# Substitutions in a nanobody against a CSD domain-containing protein

The target, a CSD domain-containing protein from Chloroflexota: MPYRDTWATCAECEKRFIFTVEEQRRLANIGFEVAAPALCPDCRKRAEPTPGPQEGIVKWYDPEKGYGFIIQRSGEEIFFHRTGIAMDGPDRFPEGARVTYLVEQTARGPQAVEVALMEEEE

The starting binder, a 122-residue nanobody: EVQLQASGGGFVQPGGSLRLSCAASGSTISRYTMGWFRQAPGKEREFVSAILRSESGTSYYADSVKGRFTISRDNSKNTVYLQMNSLRAEDTATYYCAPGYPWSSFGRRKYWGQGTQVTVSS

The predicted pose of the binder on its target:
Amino acid sequence: MPYRDTWATCAECEKRFIFTVEEQRRLANIGFEVAAPALCPDCRKRAEPTPGPQEGIVKWYDPEKGYGFIIQRSGEEIFFHRTGIAMDGPDRFPEGARVTYLVEQTARGPQAVEVALMEEEE
Amino acid sequence: EVQLQASGGGFVQPGGSLRLSCAASGSTISRYTMGWFRQAPGKEREFVSAILRSESGTSYYADSVKGRFTISRDNSKNTVYLQMNSLRAEDTATYYCAPGYPWSSFGRRKYWGQGTQVTVSS
Repeated sequence: MPYRDTWATCAECEKRFIFTVEEQRRLANIGFEVAAPALCPDCRKRAEPTPGPQEGIVKWYDPEKGYGFIIQRSGEEIFFHRTGIAMDGPDRFPEGARVTYLVEQTARGPQAVEVALMEEEE
Repeated sequence: EVQLQASGGGFVQPGGSLRLSCAASGSTISRYTMGWFRQAPGKEREFVSAILRSESGTSYYADSVKGRFTISRDNSKNTVYLQMNSLRAEDTATYYCAPGYPWSSFGRRKYWGQGTQVTVSS
């Protein structure tokens, strides 16, 4: 399906902004759903950590070292450690796997906790 | 096998309050991050609130409920609570509690229980 620039409205400041073809392609290429973000770029930079569950894509996870990184929808990366993997869930996170997580603020900065693989419907 | 029983729902006028309870049996909830979710007719189930299993007890809230709802945990009663204040019509839904987080890894149907209906109507 061809992508086109689309207008979106920021949920915070109500400014309109463009959801560009470049961003749409980037989201699709890394495995995210192609949907306009809720906040404009400026408000995203000022936003407090998201209060609820996030979707991400595993960049890599090293089971011997017990940590890895998740690519967030913004394109930024967030650290996670094996102790932050959801209880009773799988402990294998291959590159490119879709995950959900919560962001916990720690003394060392934000990290992903309750990391779990997203269910595949089929 | 963990079994969850959500209760405390009912009819309330806009601006009113309710406290929901989620009692668990078959497992100790202190080992799990616990969450509240809700589903209105014709809509997908959505995140409401969560409380981490860590000693910090960090709590999370969807933007639509932040400042109005408070999640808490009483490990001695093996129960999680959701205090809902300043209720609005859009809060009308069946509310569910679930162990583990996020939904995709621990959202197996048997962990959702029956839910409890909250109806906010003038």

The site combined target strand residues, including Leu102 and Val103, with loops carrying Pro53, Met87, Asp88 and Glu114, and a glutamate-rich tail. All structures and binding effects here were computed rather than measured, and may be mistaken.

Numbering is sequential along each chain, and residues are the binder's unless assigned to the target. Each step altered the parent sequence, meaning the best design up to that point.

## Step 1: Ala100 and Ile101

Alanine in place of Gly100 and isoleucine in place of Tyr101 were tried in CDR3; predicted binding dropped. Gly100 had grazed target Glu114 and the tyrosine had rested on target Pro53, but neither replacement held a contact. Aromatic rings stack well on proline, so losing the tyrosine may have mattered.

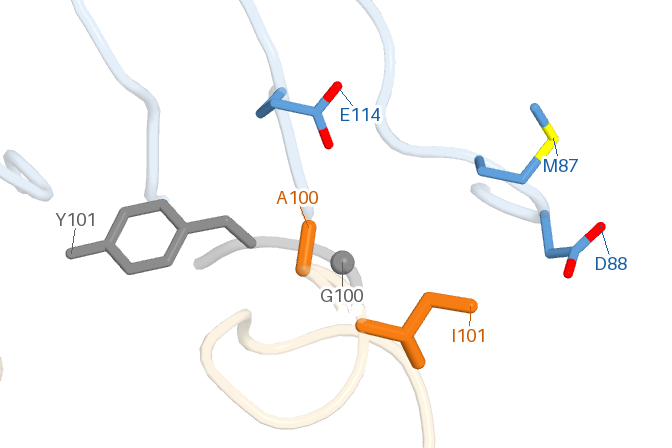
Ala100 and Ile101 (orange), with the old residues overlaid (gray), near target Met87, Asp88 and Glu114 (blue). In every panel, a dashed line is a polar contact in that particular model; the text follows the consensus of the predictions, so the two can differ.

## Step 2: Lys58 and Lys100

With lysine in place of both Thr58 in CDR2 and Gly100, the nanobody ended up a far weaker binder in prediction. The original residues had brushed target Glu104 and Glu114, respectively. Although lysine complements those charges, the variant could not be placed reliably, perhaps for lack of room.

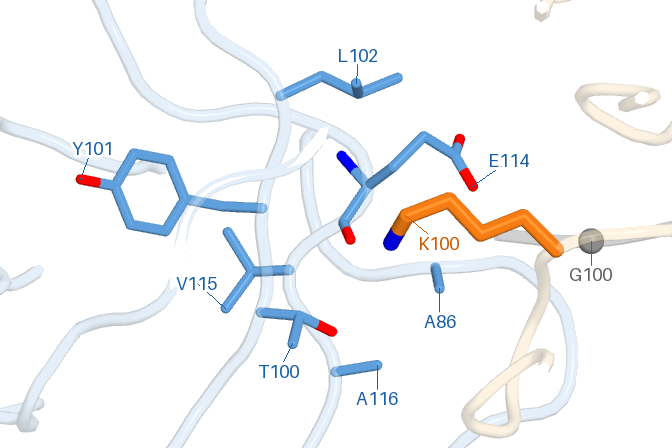
Lys100, overlaid on the parent pose, near target Thr100, Leu102, Glu114 and Ala116.

## Step 3: Ala100, Ala102 and Asn105

Alanine in place of both Gly100 and Pro102, with asparagine in place of Ser105, seemed highly favorable to predicted binding. Ala100 now pressed against target Glu114, position 102 released target Thr100 and Ala116, and Asn105 skimmed the target's tail.

The whole binder shifted. Arg31 gained a salt bridge to target Asp88, Tyr101 moved to that same aspartate, and Trp103 took over target Pro53, while Leu52 loosened its hold. Removing the rigid proline may have let CDR3 settle differently, though no substitution was tested alone. This became the parent sequence.

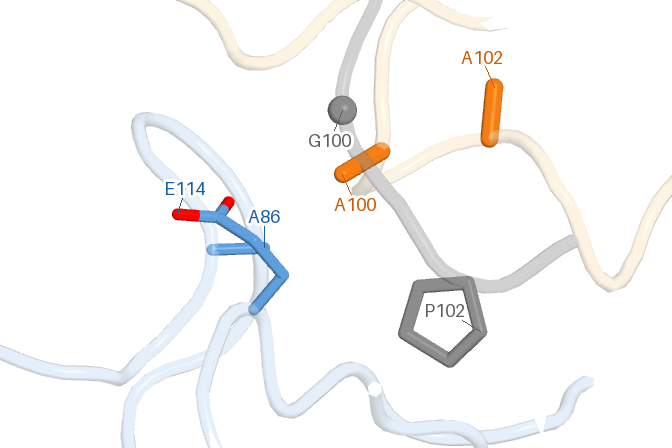
Ala100 and Ala102, with the old binder overlaid, near target Ala86 and Glu114.

## Step 4: Val52, Gln100 and Phe111

Valine in place of Leu52, glutamine in place of Ala100 and phenylalanine in place of Tyr111 appeared to impair modelled binding severely. Val52 and Gln100 both met target Glu114, and position 111 stayed out of contact. However, the pose moved, and Tyr32 lost target Met87 and Asp88. The longer glutamine may have levered CDR1 away.

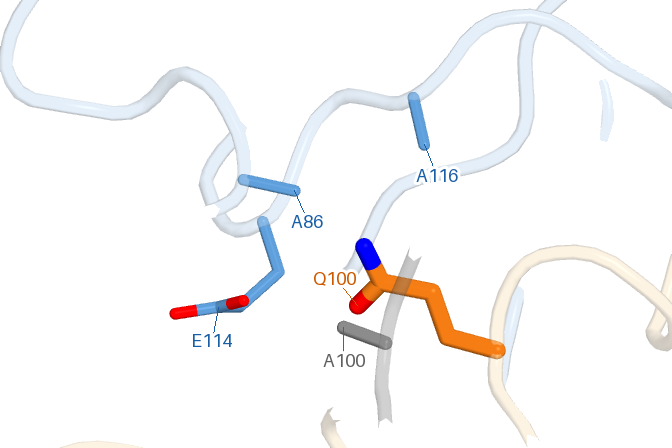
Gln100 near target Ala86, Glu114 and Ala116.

## Step 5: Ile33 and Glu104

Isoleucine in place of Thr33 and glutamate in place of Ser104 were tried; computed binding dropped sharply. No dependable pose emerged. Thr33 had hydrogen-bonded to target Glu114, and Ser104 to the backbone of target Leu117. Isoleucine lacks a hydroxyl, and glutamate brought negative charge toward an acidic tail, so either could have been responsible.

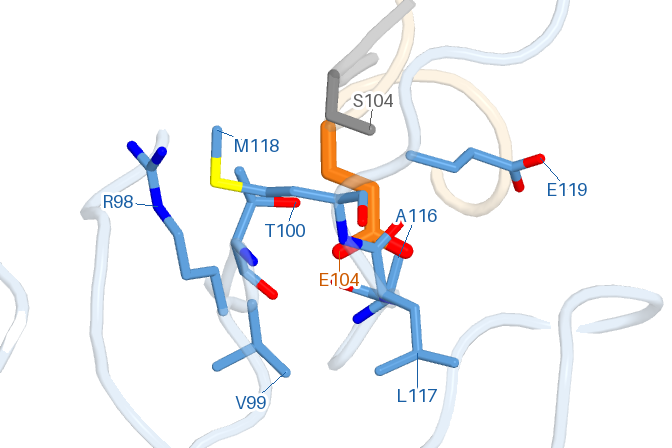
Glu104, overlaid on the parent pose, near target Leu117, Met118 and Glu119.

## Step 6: Lys31 and Gln108

With lysine in place of Arg31 and glutamine in place of Arg108, the nanobody was predicted to bind much like the parent sequence, which was retained. Lys31 preserved the salt bridge to target Asp88. Gln108 gave up target Glu120 and Glu122, suggesting that those tail contacts contributed little.

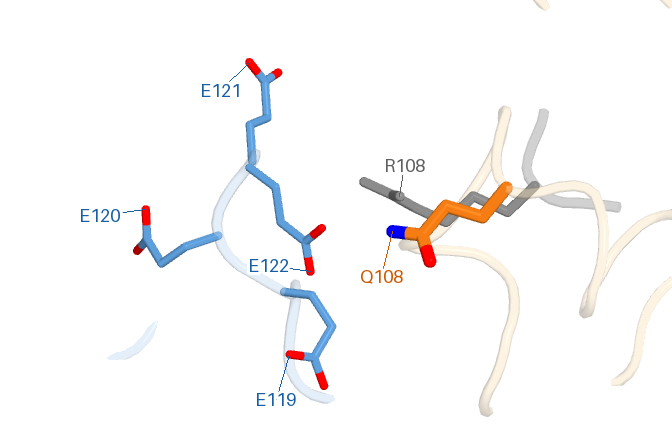
Gln108 with target Glu119 through Glu122.

## Step 7: Phe53 and Lys108

Phenylalanine in place of Arg53 and lysine in place of Arg108 seemed unfavorable to predicted binding. In CDR2, Arg53 had hydrogen-bonded to the target backbone at Thr83 and Ile85 and formed a salt bridge with target Glu114. Phenylalanine could do neither and lost contact. Lys108 still found an acidic partner, target Glu119, making position 53 the likelier cause.

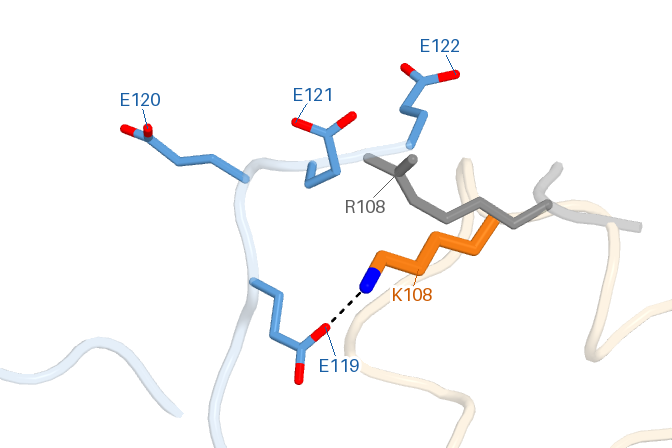
Lys108 with target Glu119 through Glu122.

## Step 8: Asn101 and Arg104

Asparagine in place of Tyr101 and arginine in place of Ser104 appeared to impair computed binding. Asn101 hydrogen-bonded to the backbone of target Met87, and Arg104 paired with target Glu119. These polar gains apparently did not repay the losses, which included the packing of Tyr101 against target Asp88 and Gly89.

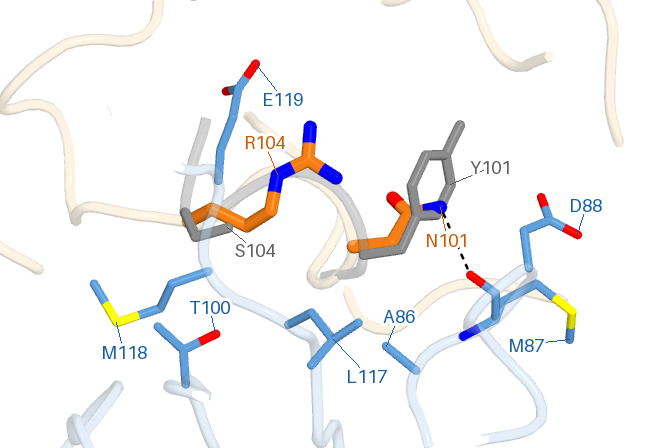
Asn101 and Arg104 near target Met87, Asp88, Leu117 and Glu119.

## Step 9: Ser100, Ser102 and Val105

Serine in place of both Ala100 and Ala102 was tried with valine in place of Asn105; predicted binding held steady. Ser100 added a hydrogen bond to target Glu114, positions 102 and 105 remained peripheral, and Arg108 lost its salt bridge to target Glu122. A small polar residue thus seemed tolerable at position 100. The parent sequence stayed unchanged.

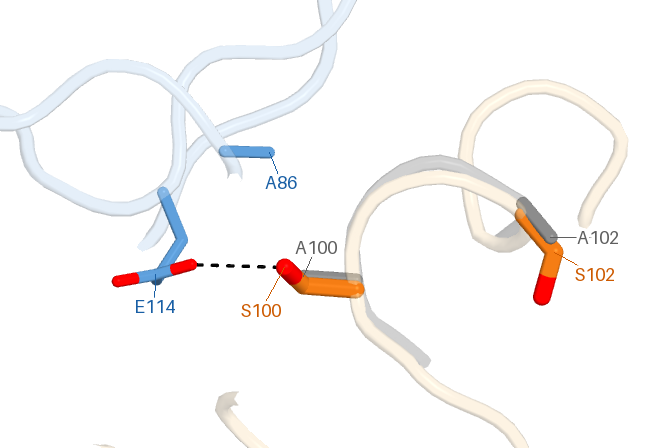
Ser100 and Ser102 with target Ala86 and Glu114.

## Step 10: Ile33 and Val104

With isoleucine in place of Thr33 and valine in place of Ser104, the nanobody ended up a much weaker binder in prediction. Both hydrogen-bonding hydroxyls were gone, and its placement became uncertain. The echo of step 5 cast suspicion on Ile33, although position 104 changed both times.

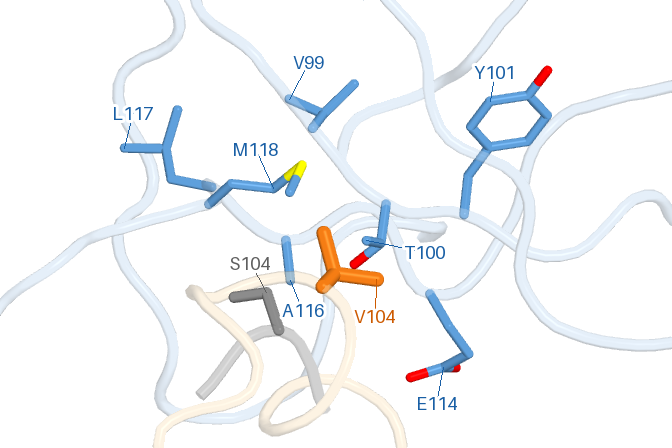
Val104, overlaid on the parent pose, near target Thr100, Ala116, Leu117 and Met118.

## Step 11: Ser101, Phe103 and Asn104

Serine in place of Tyr101, phenylalanine in place of Trp103 and asparagine in place of Ser104 seemed unfavorable to modelled binding. Asn104 preserved the old contacts, but Ser101 only grazed the target, Phe103 kept target Pro53 without reaching target Leu102, and Arg31 lost its salt bridge. The smaller side chains at 101 and 103 probably covered the surface less well.

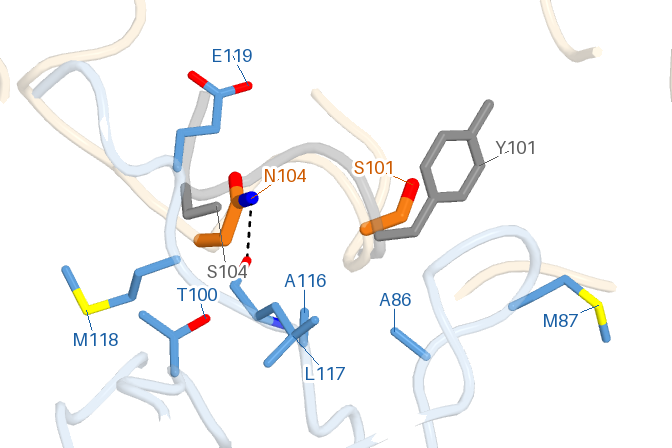
Ser101 and Asn104 near target Ala86, Met87, Leu117 and Met118.

## Step 12: Gly104 and Trp106

Glycine in place of Ser104 and tryptophan in place of Phe106 appeared to improve predicted binding. Position 104 surrendered its hydrogen bond to target Leu117, while Asn105 gained one to the backbone of target Glu119. Glycine's flexibility may have allowed that exchange. Neither residue at 106 held a contact, so contacts could not explain any contribution from tryptophan. This became the parent sequence.

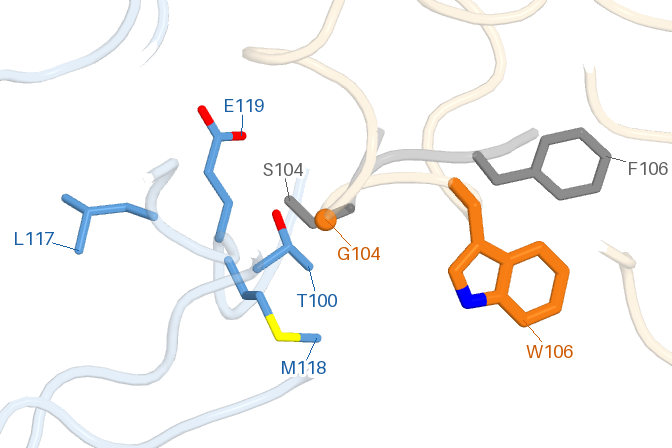
Gly104 and Trp106 with target Thr100, Leu117, Met118 and Glu119.

## Step 13: Asp32, Ala104 and Thr108

Aspartate in place of Tyr32, alanine in place of Gly104 and threonine in place of Arg108 were tried; computed binding fell steeply. Tyr32 had lain against target Met87 and hydrogen-bonded to target Asp88. Asp32 instead set a like charge beside that aspartate, plausibly repelling it. The salt bridges from positions 31 and 108 also disappeared, although Ala104 added packing.

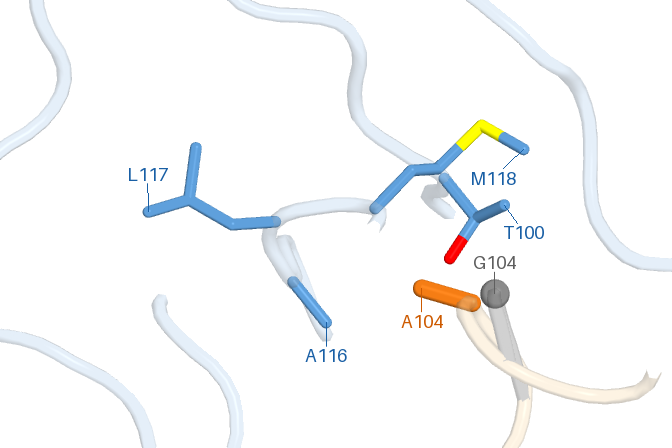
Ala104 near target Thr100, Ala116, Leu117 and Met118.

## Step 14: Val53 and Lys108

With valine in place of Arg53 and lysine in place of Arg108, the nanobody ended up a weaker binder in prediction. Lys108 kept the salt bridge to target Glu119, whereas Val53 lost the arginine's backbone hydrogen bonds and scarcely reached target Glu114. As in step 7, losing Arg53 was the more plausible cause.

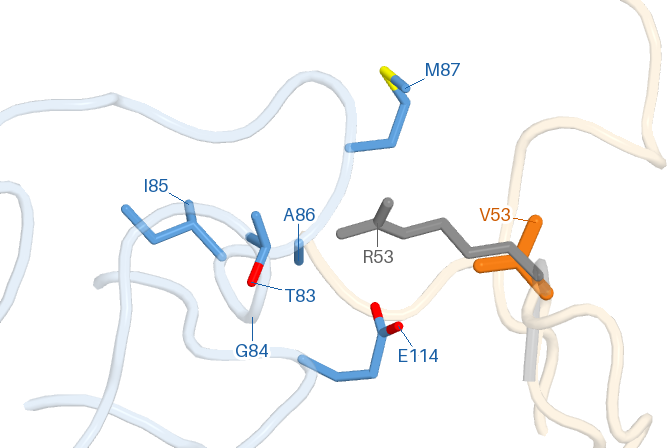
Val53 with target Thr83, Ile85, Met87 and Glu114.

## Step 15: Tyr52, Asp101 and Asp104

Tyrosine in place of Leu52, with aspartate in place of both Tyr101 and Gly104, seemed highly unfavorable to predicted binding. No trustworthy complex resulted. Leu52 and Gly104 had made only glancing contacts, while Tyr101 had covered target Asp88 and Gly89. Repulsion from the acidic surface was a reasonable explanation, as was crowding at position 52.

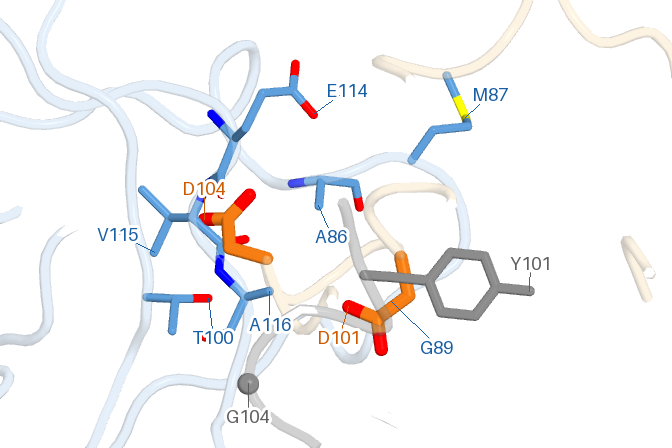
Asp101 and Asp104, overlaid on the parent pose, near target Met87, Gly89, Glu114 and Ala116.

## The final design and what the target wants

The best design came from step 12: EVQLQASGGGFVQPGGSLRLSCAASGSTISRYTMGWFRQAPGKEREFVSAILRSESGTSYYADSVKGRFTISRDNSKNTVYLQMNSLRAEDTATYYCAPAYAWGNWGRRKYWGQGTQVTVSS

It carried Ala100, Ala102, Gly104, Asn105 and Trp106, all in CDR3. Its interface was modelled with confidence, and it was predicted to bind far better than the starting nanobody.

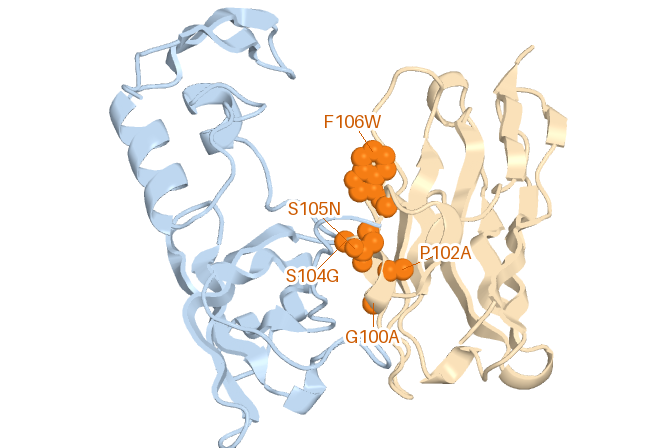
The final complex, with the target pale blue, the binder pale orange and the substituted side chains as orange spheres.

The predictions favored hydrogen-bond donors and positive charge facing the target's acidic loops: Thr33 and Arg53 at target Glu114, and Tyr32 with arginine or lysine at position 31 at target Asp88. They also favored large aromatics, with Tyr101 over target Asp88 and Gly89, and Trp103 over target Pro53 and Leu102. Framework residues Phe37, Phe47, Tyr60 and Asp63 extended the interface but were never varied.

Around these anchors, the predictions favored small residues: alanine or serine at 100 and 102, and glycine at 104, tested only alongside Trp106. The tail salt bridge from position 108 seemed dispensable. Since substitutions always came in groups, these preferences remained inferences. The changes to avoid appeared to be new acidic residues at the interface, long side chains at 100, loss of the ring at 101, and hydrophobic replacements for Thr33 or Arg53.